Designing an antibody against the kringle domain of factor XII

A tryptophan stands out at this site on the kringle domain of human coagulation factor XII. Its broad ring lies among other aromatic side chains, near a pair of aspartates, with arginines around the edges. The binder is an antibody Fv. Everything said here about binding, structures and outcomes alike, comes from computational prediction and has not been measured.

Target sequence: CYDGRGLSYRGLARTTLSGAPCQPWASEATYRNVTAEQARNWGLGGHAFCRNPDNDIRPWCFVLNRDRLSWEYCDLAQC

Starting antibody: VH: QITLKESGPTLVKPTQTLTLTCTFSGFSLSEGEFGLSWIRQPPGKALEWLASIFGNDEKDYNPSLKSRLTVTKDTSKNQVVLTMTNMDPVDTATYYCARLYRKSFDYWGQGTLVTVSS VL: DIQMTQSPSSLSTSVGDRVTITCRASQDIVFFLAWYQQKPGKAPKLLIYDADNLQSGVASRFSGSGSGTDFTFTISSLQPEDVATYFCQQSENSPTTFGQGTKLEIK

Predicted complex (target, then binder):
Amino acid sequence: CYDGRGLSYRGLARTTLSGAPCQPWASEATYRNVTAEQARNWGLGGHAFCRNPDNDIRPWCFVLNRDRLSWEYCDLAQC
Amino acid sequence: QITLKESGPTLVKPTQTLTLTCTFSGFSLSEGEFGLSWIRQPPGKALEWLASIFGNDEKDYNPSLKSRLTVTKDTSKNQVVLTMTNMDPVDTATYYCARLYRKSFDYWGQGTLVTVSS
Amino acid sequence: DIQMTQSPSSLSTSVGDRVTITCRASQDIVFFLAWYQQKPGKAPKLLIYDADNLQSGVASRFSGSGSGTDFTFTISSLQPEDVATYFCQQSENSPTTFGQGTKLEIK
Repeated sequence: CYDGRGLSYRGLARTTLSGAPCQPWASEATYRNVTAEQARNWGLGGHAFCRNPDNDIRPWCFVLNRDRLSWEYCDLAQC
Repeated sequence: QITLKESGPTLVKPTQTLTLTCTFSGFSLSEGEFGLSWIRQPPGKALEWLASIFGNDEKDYNPSLKSRLTVTKDTSKNQVVLTMTNMDPVDTATYYCARLYRKSFDYWGQGTLVTVSS
Repeated sequence: DIQMTQSPSSLSTSVGDRVTITCRASQDIVFFLAWYQQKPGKAPKLLIYDADNLQSGVASRFSGSGSGTDFTFTISSLQPEDVATYFCQQSENSPTTFGQGTKLEIK
């Protein structure tokens, strides 16, 4: 589960509410490279775990929708 | 039908506190991933996001104004209230409430012009 | 904060013309950009989200494209009812910020 809006969430959830698998945060189509500041402040990195790097209501991730990049909220309950 | 409407004073004197109420219908903050946000537009200038409140009572404030802003909700009345302290003539603007969904503002109130002058 | 710079600040064109408005972000915002229409005395209306997705109920003559820092909003064939100011919004980083707007008029 995540506290508040999940700004501090660092768990291993990697599936969206629709059941889609999360895509990596560091890729050519997304953040390309994750900075040390992004890793420290938002828990981003070379992984595909759900995070909240932009003060959204809950953790989310990038997804592929018919080979197009999009994003979705994660299948992760608030504590 | 999703609707939002701002209410409150249209004239405020410098140093006074502004209190605005957003009354909305057609959706609930306790369902979905919706937020309710306050956004202002000074005459002839860009929109400026002020604050958001979510169904789980989480709040987010524009850092440049955070010390002056408070947002609260009354879910039984479908109302969100913005309080902004120490008003100044530069705060003269049209104030909107808007529904926040998926990082965008998909429904807006008509806005209310608030003038700050002596 | 991320600054959003729109161009042009105003333009005047004819019905049926193709209209192009650009928005540049001061840093990479991936695709987290929205476009709004605001008619005089009215609230903004969301047209496009996530750079290129048309909002439900919005006419198909409106479109968006771009990623990174450079984004484009297009009206394929200008209609009389499209007289308005158009704004972009970035939502990649808090605080969410808006462009100054482009005022569109008909000759």

H: and L: mark the antibody's heavy and light chains, and residues without a prefix belong to the target. Numbering is sequential along each chain.

In the starting model, H:K103 of CDR-H3 forms salt bridges with D54 and D56 while lying against W60 and W71. CDR-L1 covers the aromatic surface around F62, and CDR-H2 faces R5. This design is the first lead, and every mutant is made from, and compared with, the current lead.

What happens with H:G35->E, H:D60->L and L:E92->F together? The predicted effect is negative, and the lead stays. In CDR-H1, a glycine with no steady contact becomes a glutamate that touches I57 but sits near D56, where like charges may repel. H:L60 keeps the aspartate's contacts with R5 and N55, while L:F92 in CDR-L3 rests on T30 and Y31 without the former hydrogen bond to Y31. Any of these could contribute.

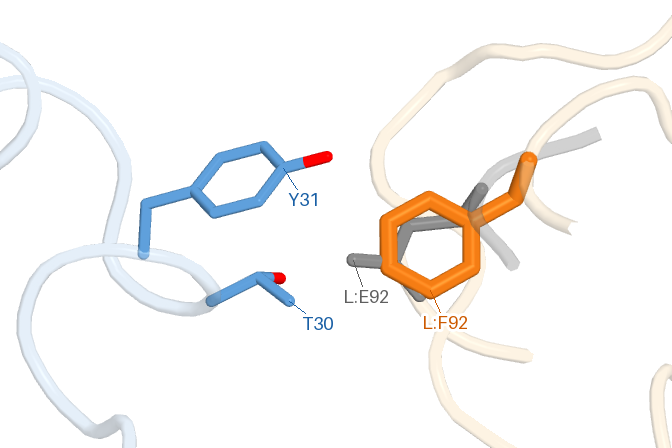
L:E92->F beside T30 and Y31, with the old side chain gray, the new one orange and target residues blue. The close-ups each come from a single predicted structure, whose polar contacts are dashed; the text counts only contacts that most of the models share.

How do H:F54->A and L:S91->L fare? Predicted affinity is about the same, so neither is kept. Removing the CDR-H2 ring preserves contact with I57 but gives up R5. Neighbours in that loop gain hydrogen bonds to R5, N55 and I57, which may compensate. Either residue at L:91 only grazes D54.

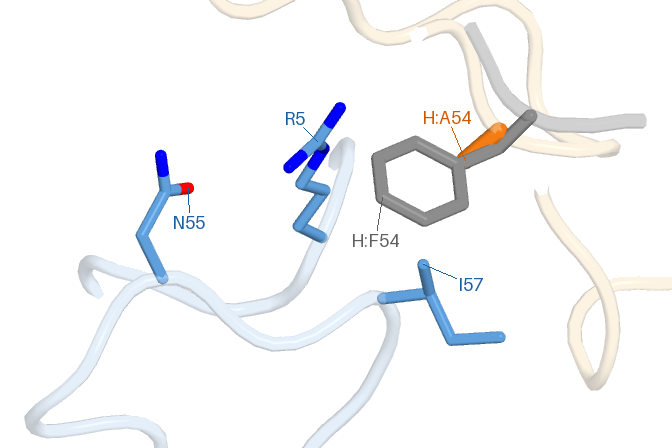
H:F54->A with R5, N55 and I57.

What does H:E58->D do alone? It is expected to reduce affinity and is set aside. The shorter CDR-H2 acid stays against R5 and gains a salt bridge to it, but no longer reaches G4. Pairing opposite charges usually helps, so the contacts do not readily explain this result.

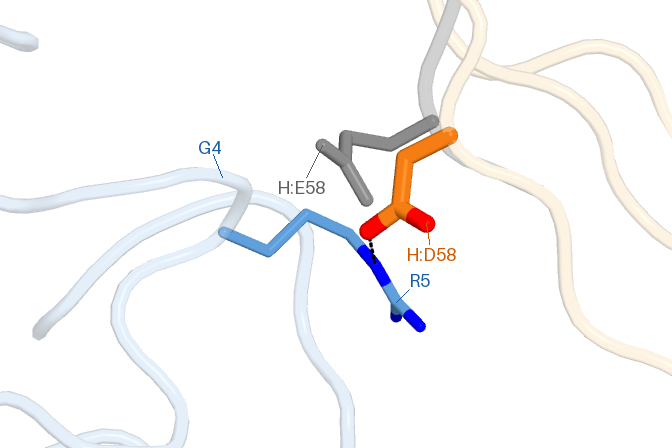
H:E58->D next to G4 and R5.

What about H:F54->W, L:V30->Y and L:D50->I? The combination is expected to hurt and is dropped. The pose shifts: H:W54 trades R5 for Y73, and L:Y30 keeps Y31 but loses T30 and F62. In CDR-L2, isoleucine touches S70 and W71 but cannot make the aspartate's hydrogen bond to W71. The larger rings may fit poorly, though no single cause is isolated.

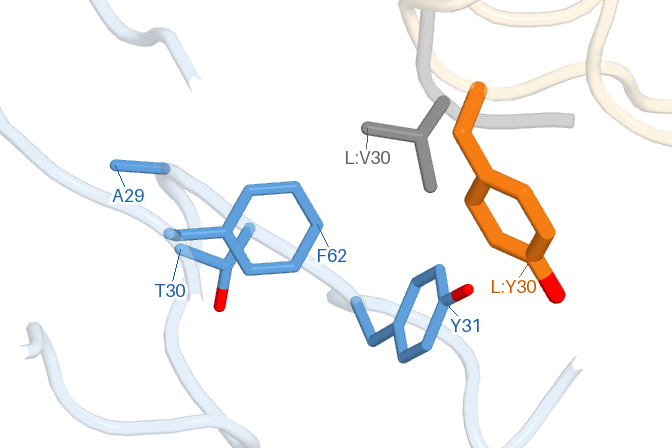
L:V30->Y among A29, T30, Y31 and F62.

What follows from H:L100->Y, L:V30->I and L:E92->Q? The predicted effect is positive, and this mutant becomes the current lead. The CDR-H3 leucine has no steady contact, whereas tyrosine reaches D56 with a hydrogen bond. L:I30 keeps the valine's contacts with T30, Y31 and F62, and L:Q92 only brushes Y31 and D54 in this model. A hydroxyl donor suits the target's carboxylate and plausibly contributes, but the credit belongs to the whole set.

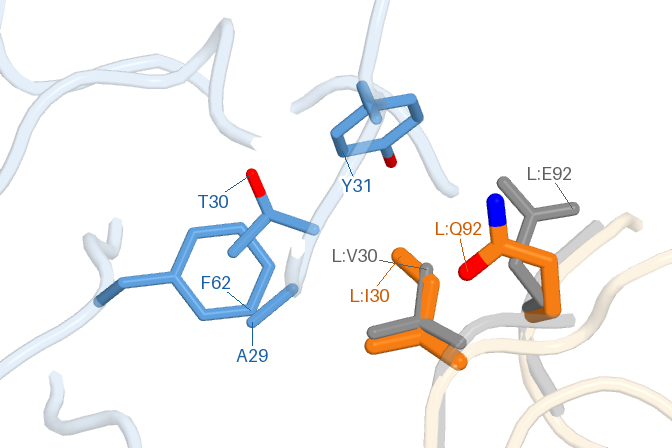
L:V30->I and L:E92->Q with A29, T30, Y31 and F62.

How does the lead respond to H:F34->Y, H:E58->D and L:I30->V? The predicted effect is neutral, and the lead stands. Either ring at H:34 in CDR-H1 scarcely meets I57. H:D58 again exchanges contact with G4 for a salt bridge to R5, and the smaller L:V30 loses Y31. Small gains and losses may cancel.

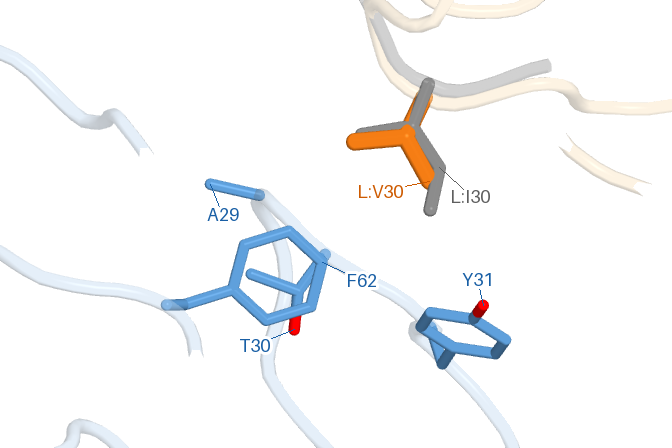
L:I30->V facing A29, T30, Y31 and F62.

What if CDR-L1 takes L:I30->R and L:F32->I? The predicted effect is strongly negative, and both are discarded. In the lead, L:I30 lies against T30, Y31 and F62, and L:F32 against W60, F62 and W71. The mutant cannot be placed reliably, so its contacts are unknown. Adding a charge and removing a ring probably spoils the match to this aromatic surface.

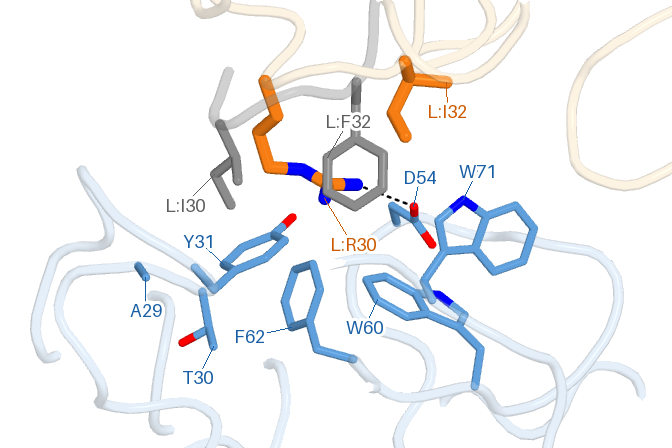
L:I30->R and L:F32->I with A29, T30, Y31, D54, W60, F62 and W71.

What comes of H:R102->Y with L:D50->W? They are expected to reduce affinity greatly and are not kept. Both original residues hydrogen-bond to W71, with the CDR-H3 arginine reaching its backbone and also resting against the residue. No dependable pose emerges for the mutant. Bulky rings may crowd W71 while removing its polar partners.

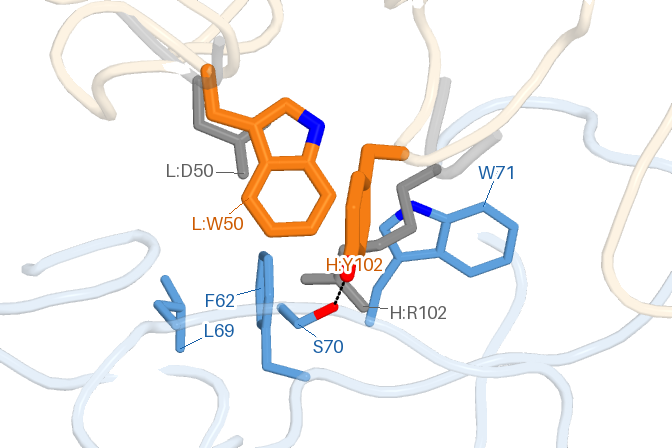
H:R102->Y and L:D50->W near F62, L69, S70 and W71, with the lead overlaid on the mutant's pose.

Does H:N56->I change anything? It is expected to enhance affinity slightly and joins the current lead. The CDR-H2 asparagine touches Q78, while isoleucine has no lasting target contact. The contacts therefore leave this small gain unexplained.

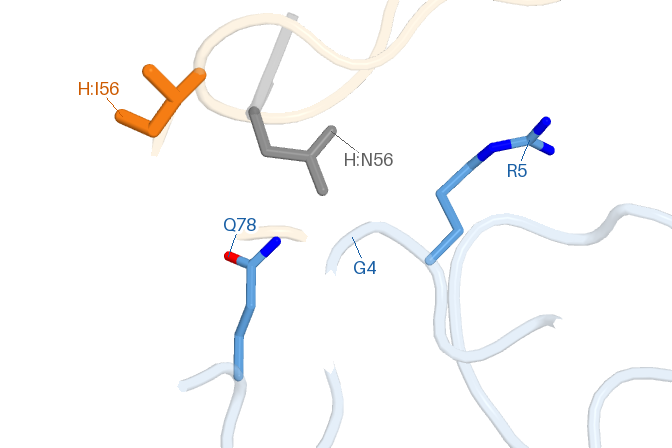
H:N56->I with G4, R5 and Q78.

How do L:F31->W, L:D50->I and L:S91->N work together? They are expected to hurt badly, leaving the lead in place. The antibody adopts a different pose. L:F31 spans F62, L69, S70 and W71, but tryptophan keeps only F62 of these and meets W25, R32 and V34. L:I50 touches F62 in place of the hydrogen bond to W71, and L:91 remains marginal. Losing the hold around W71 may explain the move.

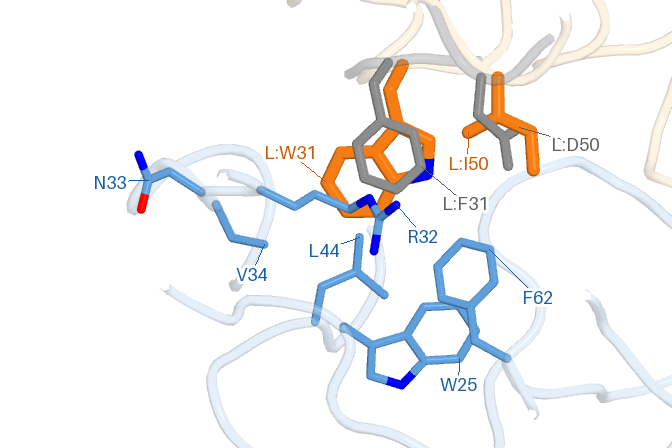
L:F31->W and L:D50->I with W25, R32, N33, V34, L44 and F62, with the lead overlaid on the mutant's pose.

What is the effect of H:G32->I? It is predicted to be negative, so glycine stays. Both residues make only glancing contact with I57 and R58, which offers no explanation. A branched side chain might restrict the shape of CDR-H1.

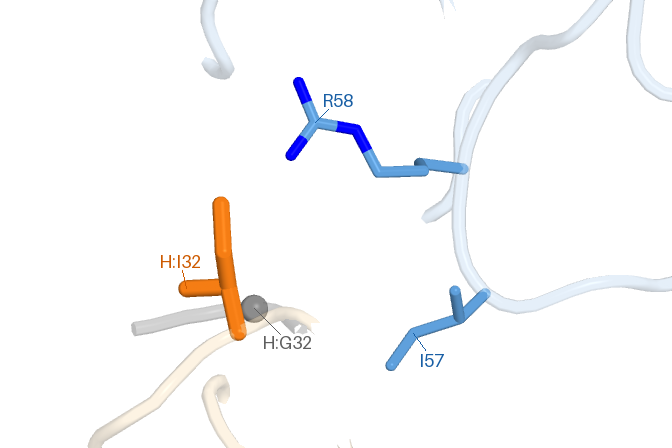
H:G32->I near I57 and R58.

And H:D60->L on its own? This is expected to reduce affinity and is left out. In the current lead, the CDR-H2 aspartate forms a salt bridge with R5. Leucine touches R5 and N55 but offers neither a charge nor a side-chain hydrogen bond, suggesting that this polar patch prefers a polar partner.

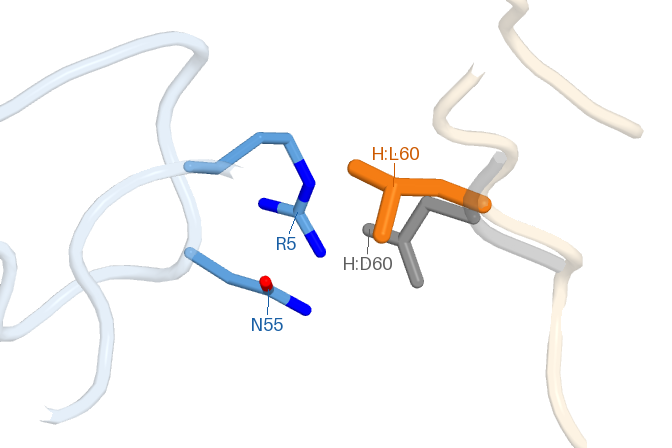
H:D60->L beside R5 and N55.

Where do H:E58->Q and L:I30->S take the design? The predicted effect is strongly negative, and neither is carried forward. Glutamine keeps the contacts with G4 and R5 but removes a negative charge beside the arginine. Serine loses the isoleucine's hold on T30, Y31 and F62. Lost nonpolar packing is a likely cause, although the charge may matter too.

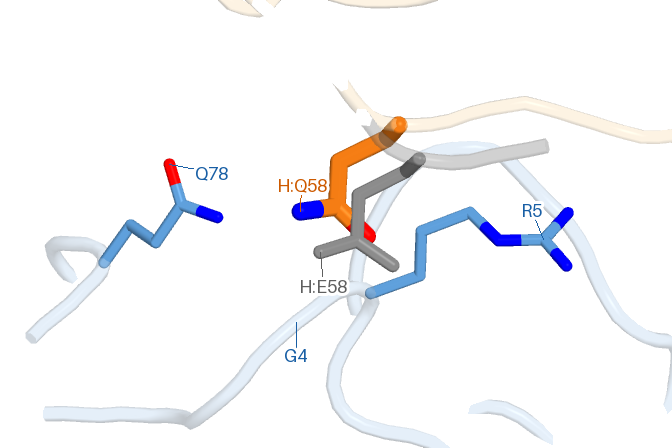
H:E58->Q with G4, R5 and Q78.

What does L:D28->I do? It is expected to reduce affinity sharply, so aspartate remains. This CDR-L1 residue forms a salt bridge with R32 in the lead, and the mutant has no trustworthy pose. Isoleucine cannot pair with arginine, but it may also disturb the loop that carries L:I30, L:F31 and L:F32.

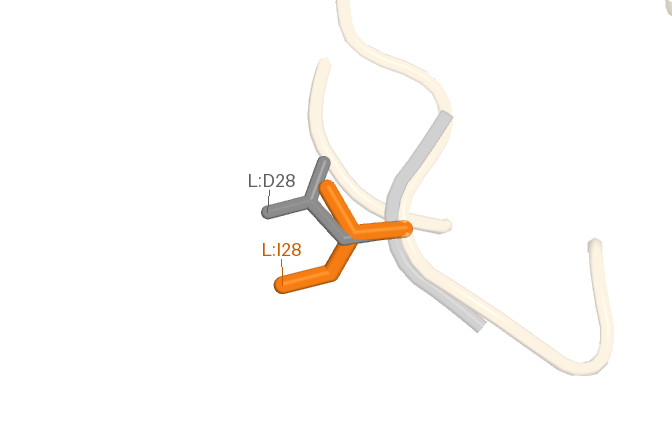
L:D28->I, with the lead overlaid on the mutant's pose and no target residue near enough to draw.

What if H:E58->D accompanies L:F31->L? Expected affinity hardly changes, and the lead is retained. Leucine keeps L69 but loses F62, S70 and W71. H:D58 gains a salt bridge to R5 and a hydrogen bond to its backbone, and CDR-H3 adds contacts with D56 and Y73, perhaps offsetting the missing ring. The bridge from L:D28 to R32 also disappears, so it seems dispensable here.

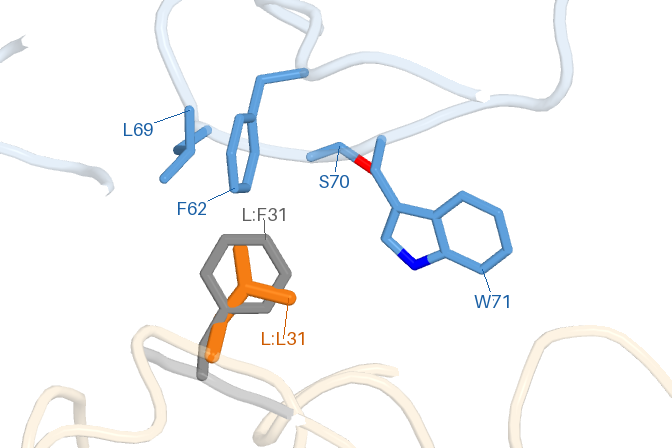
L:F31->L with F62, L69, S70 and W71.

How does H:E58->D fare alongside H:D60->S? The pair is expected to help slightly and enters the current lead. The salt bridge to R5 passes from H:60 to H:D58, which also hydrogen-bonds to the R5 backbone, while serine hydrogen-bonds to N55. Each target residue now has its own polar partner. Since H:E58->D alone is unfavorable in the starting design, its value appears to depend on its surroundings.

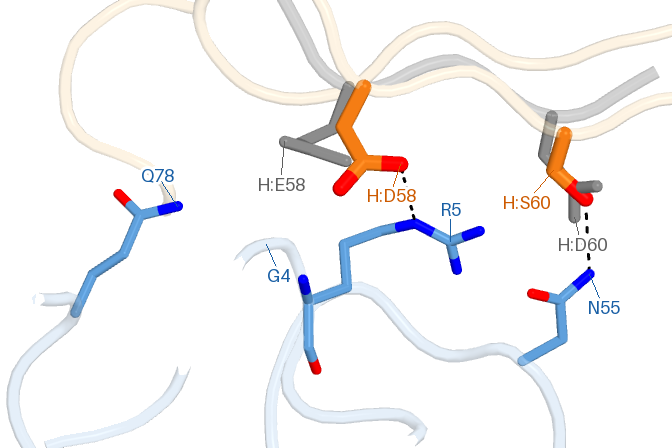
H:E58->D and H:D60->S with G4, R5, N55 and Q78.

What happens with H:F34->I? The predicted effect is negative, and phenylalanine is kept. Neither side chain does more than skim I57, but elsewhere H:D58 loses its hydrogen bond to the R5 backbone. The ring may support the heavy-chain loops, an indirect role that these contacts cannot establish.

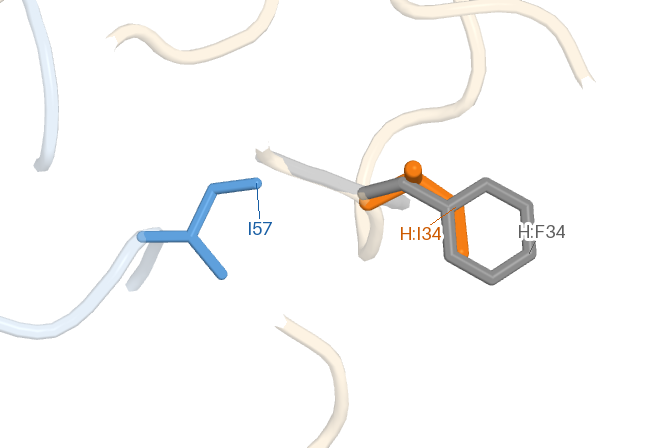
H:F34->I near I57.

What do H:G32->S and H:F54->Y bring? Predicted affinity is essentially unchanged, and so is the lead. Serine adds a hydrogen bond to R58, and tyrosine covers R5 and I57 as phenylalanine does. Meanwhile H:S60 loses its bond to N55, possibly cancelling the gain.

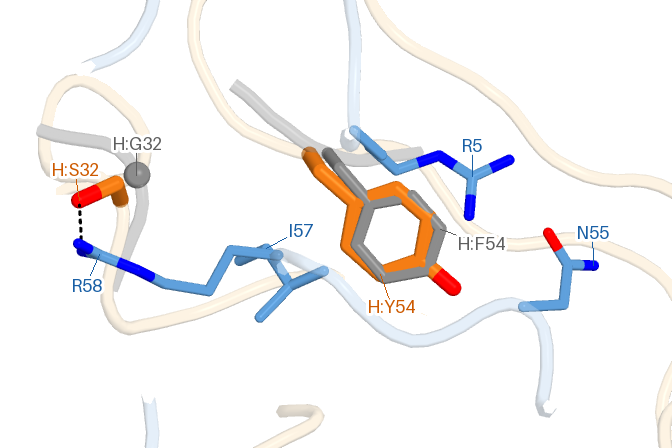
H:F54->Y and H:G32->S with R5, N55, I57 and R58.

How about H:K59->Q, H:S60->H and L:Q92->Y? The predicted effect is neutral, and none is adopted. H:59 stays at the fringe of R5, and histidine preserves the serine's hydrogen bond to N55. Tyrosine lies against Y31, replacing the hydrogen bond that L:Q92 makes in this lead, while L:S94 loses contact with N55. These positions appear to tolerate some variety.

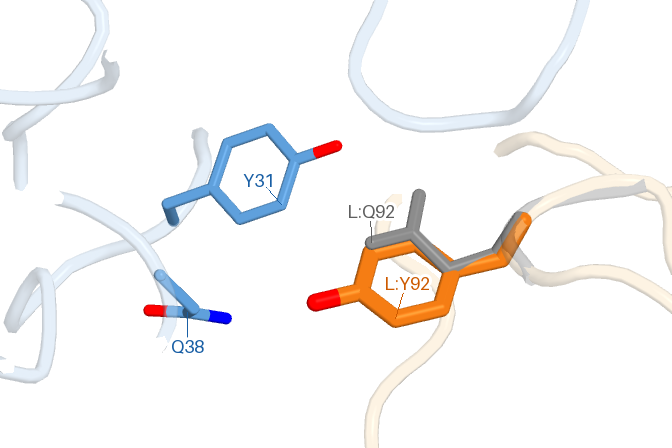
L:Q92->Y with Y31 and Q38.

The best design overall carries H:N56->I, H:E58->D, H:D60->S, H:L100->Y, L:V30->I and L:E92->Q. Together they are expected to enhance affinity greatly over the start, and the interface is modelled with confidence.

Final antibody: VH: QITLKESGPTLVKPTQTLTLTCTFSGFSLSEGEFGLSWIRQPPGKALEWLASIFGIDDKSYNPSLKSRLTVTKDTSKNQVVLTMTNMDPVDTATYYCARYYRKSFDYWGQGTLVTVSS VL: DIQMTQSPSSLSTSVGDRVTITCRASQDIIFFLAWYQQKPGKAPKLLIYDADNLQSGVASRFSGSGSGTDFTFTISSLQPEDVATYFCQQSQNSPTTFGQGTKLEIK

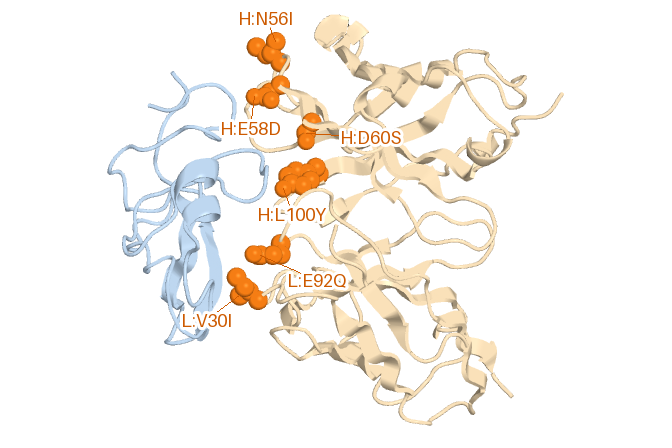
The whole final complex, with the target pale blue, the antibody pale orange and side chains that differ from the start as orange spheres.

The predictions favor a binder that meets the target's aspartates with a positive charge and a hydrogen-bond donor. H:K103, which is never varied, pairs with D54 and D56 against W60 and W71, and H:Y100 adds a hydroxyl for D56. The aromatic surface is best covered by a compact nonpolar residue at L:30 and phenylalanines at L:31 and L:32, although leucine at L:31 is tolerated in one combination. Around W71, the favored designs retain H:R102 and L:D50, with L:D52 paired to R68.

Toward the edges, the models favor aspartate at H:58 for R5 when combined with a neutral polar residue at H:60 for N55. H:F54 covers R5 and I57 but appears replaceable, and L:Q92 and L:S94 supply hydrogen bonds to Y31 and N55. L:D28 and H:F34 are worth keeping, even though direct contacts do not fully account for them.

The predictions argue against isoleucine at L:28, H:32 or H:34 and leucine at H:60. With less certainty, because the mutations come in groups, they also discourage an acid near D56, a charged, small polar or bulky residue at L:30, and nonpolar replacements for L:D50.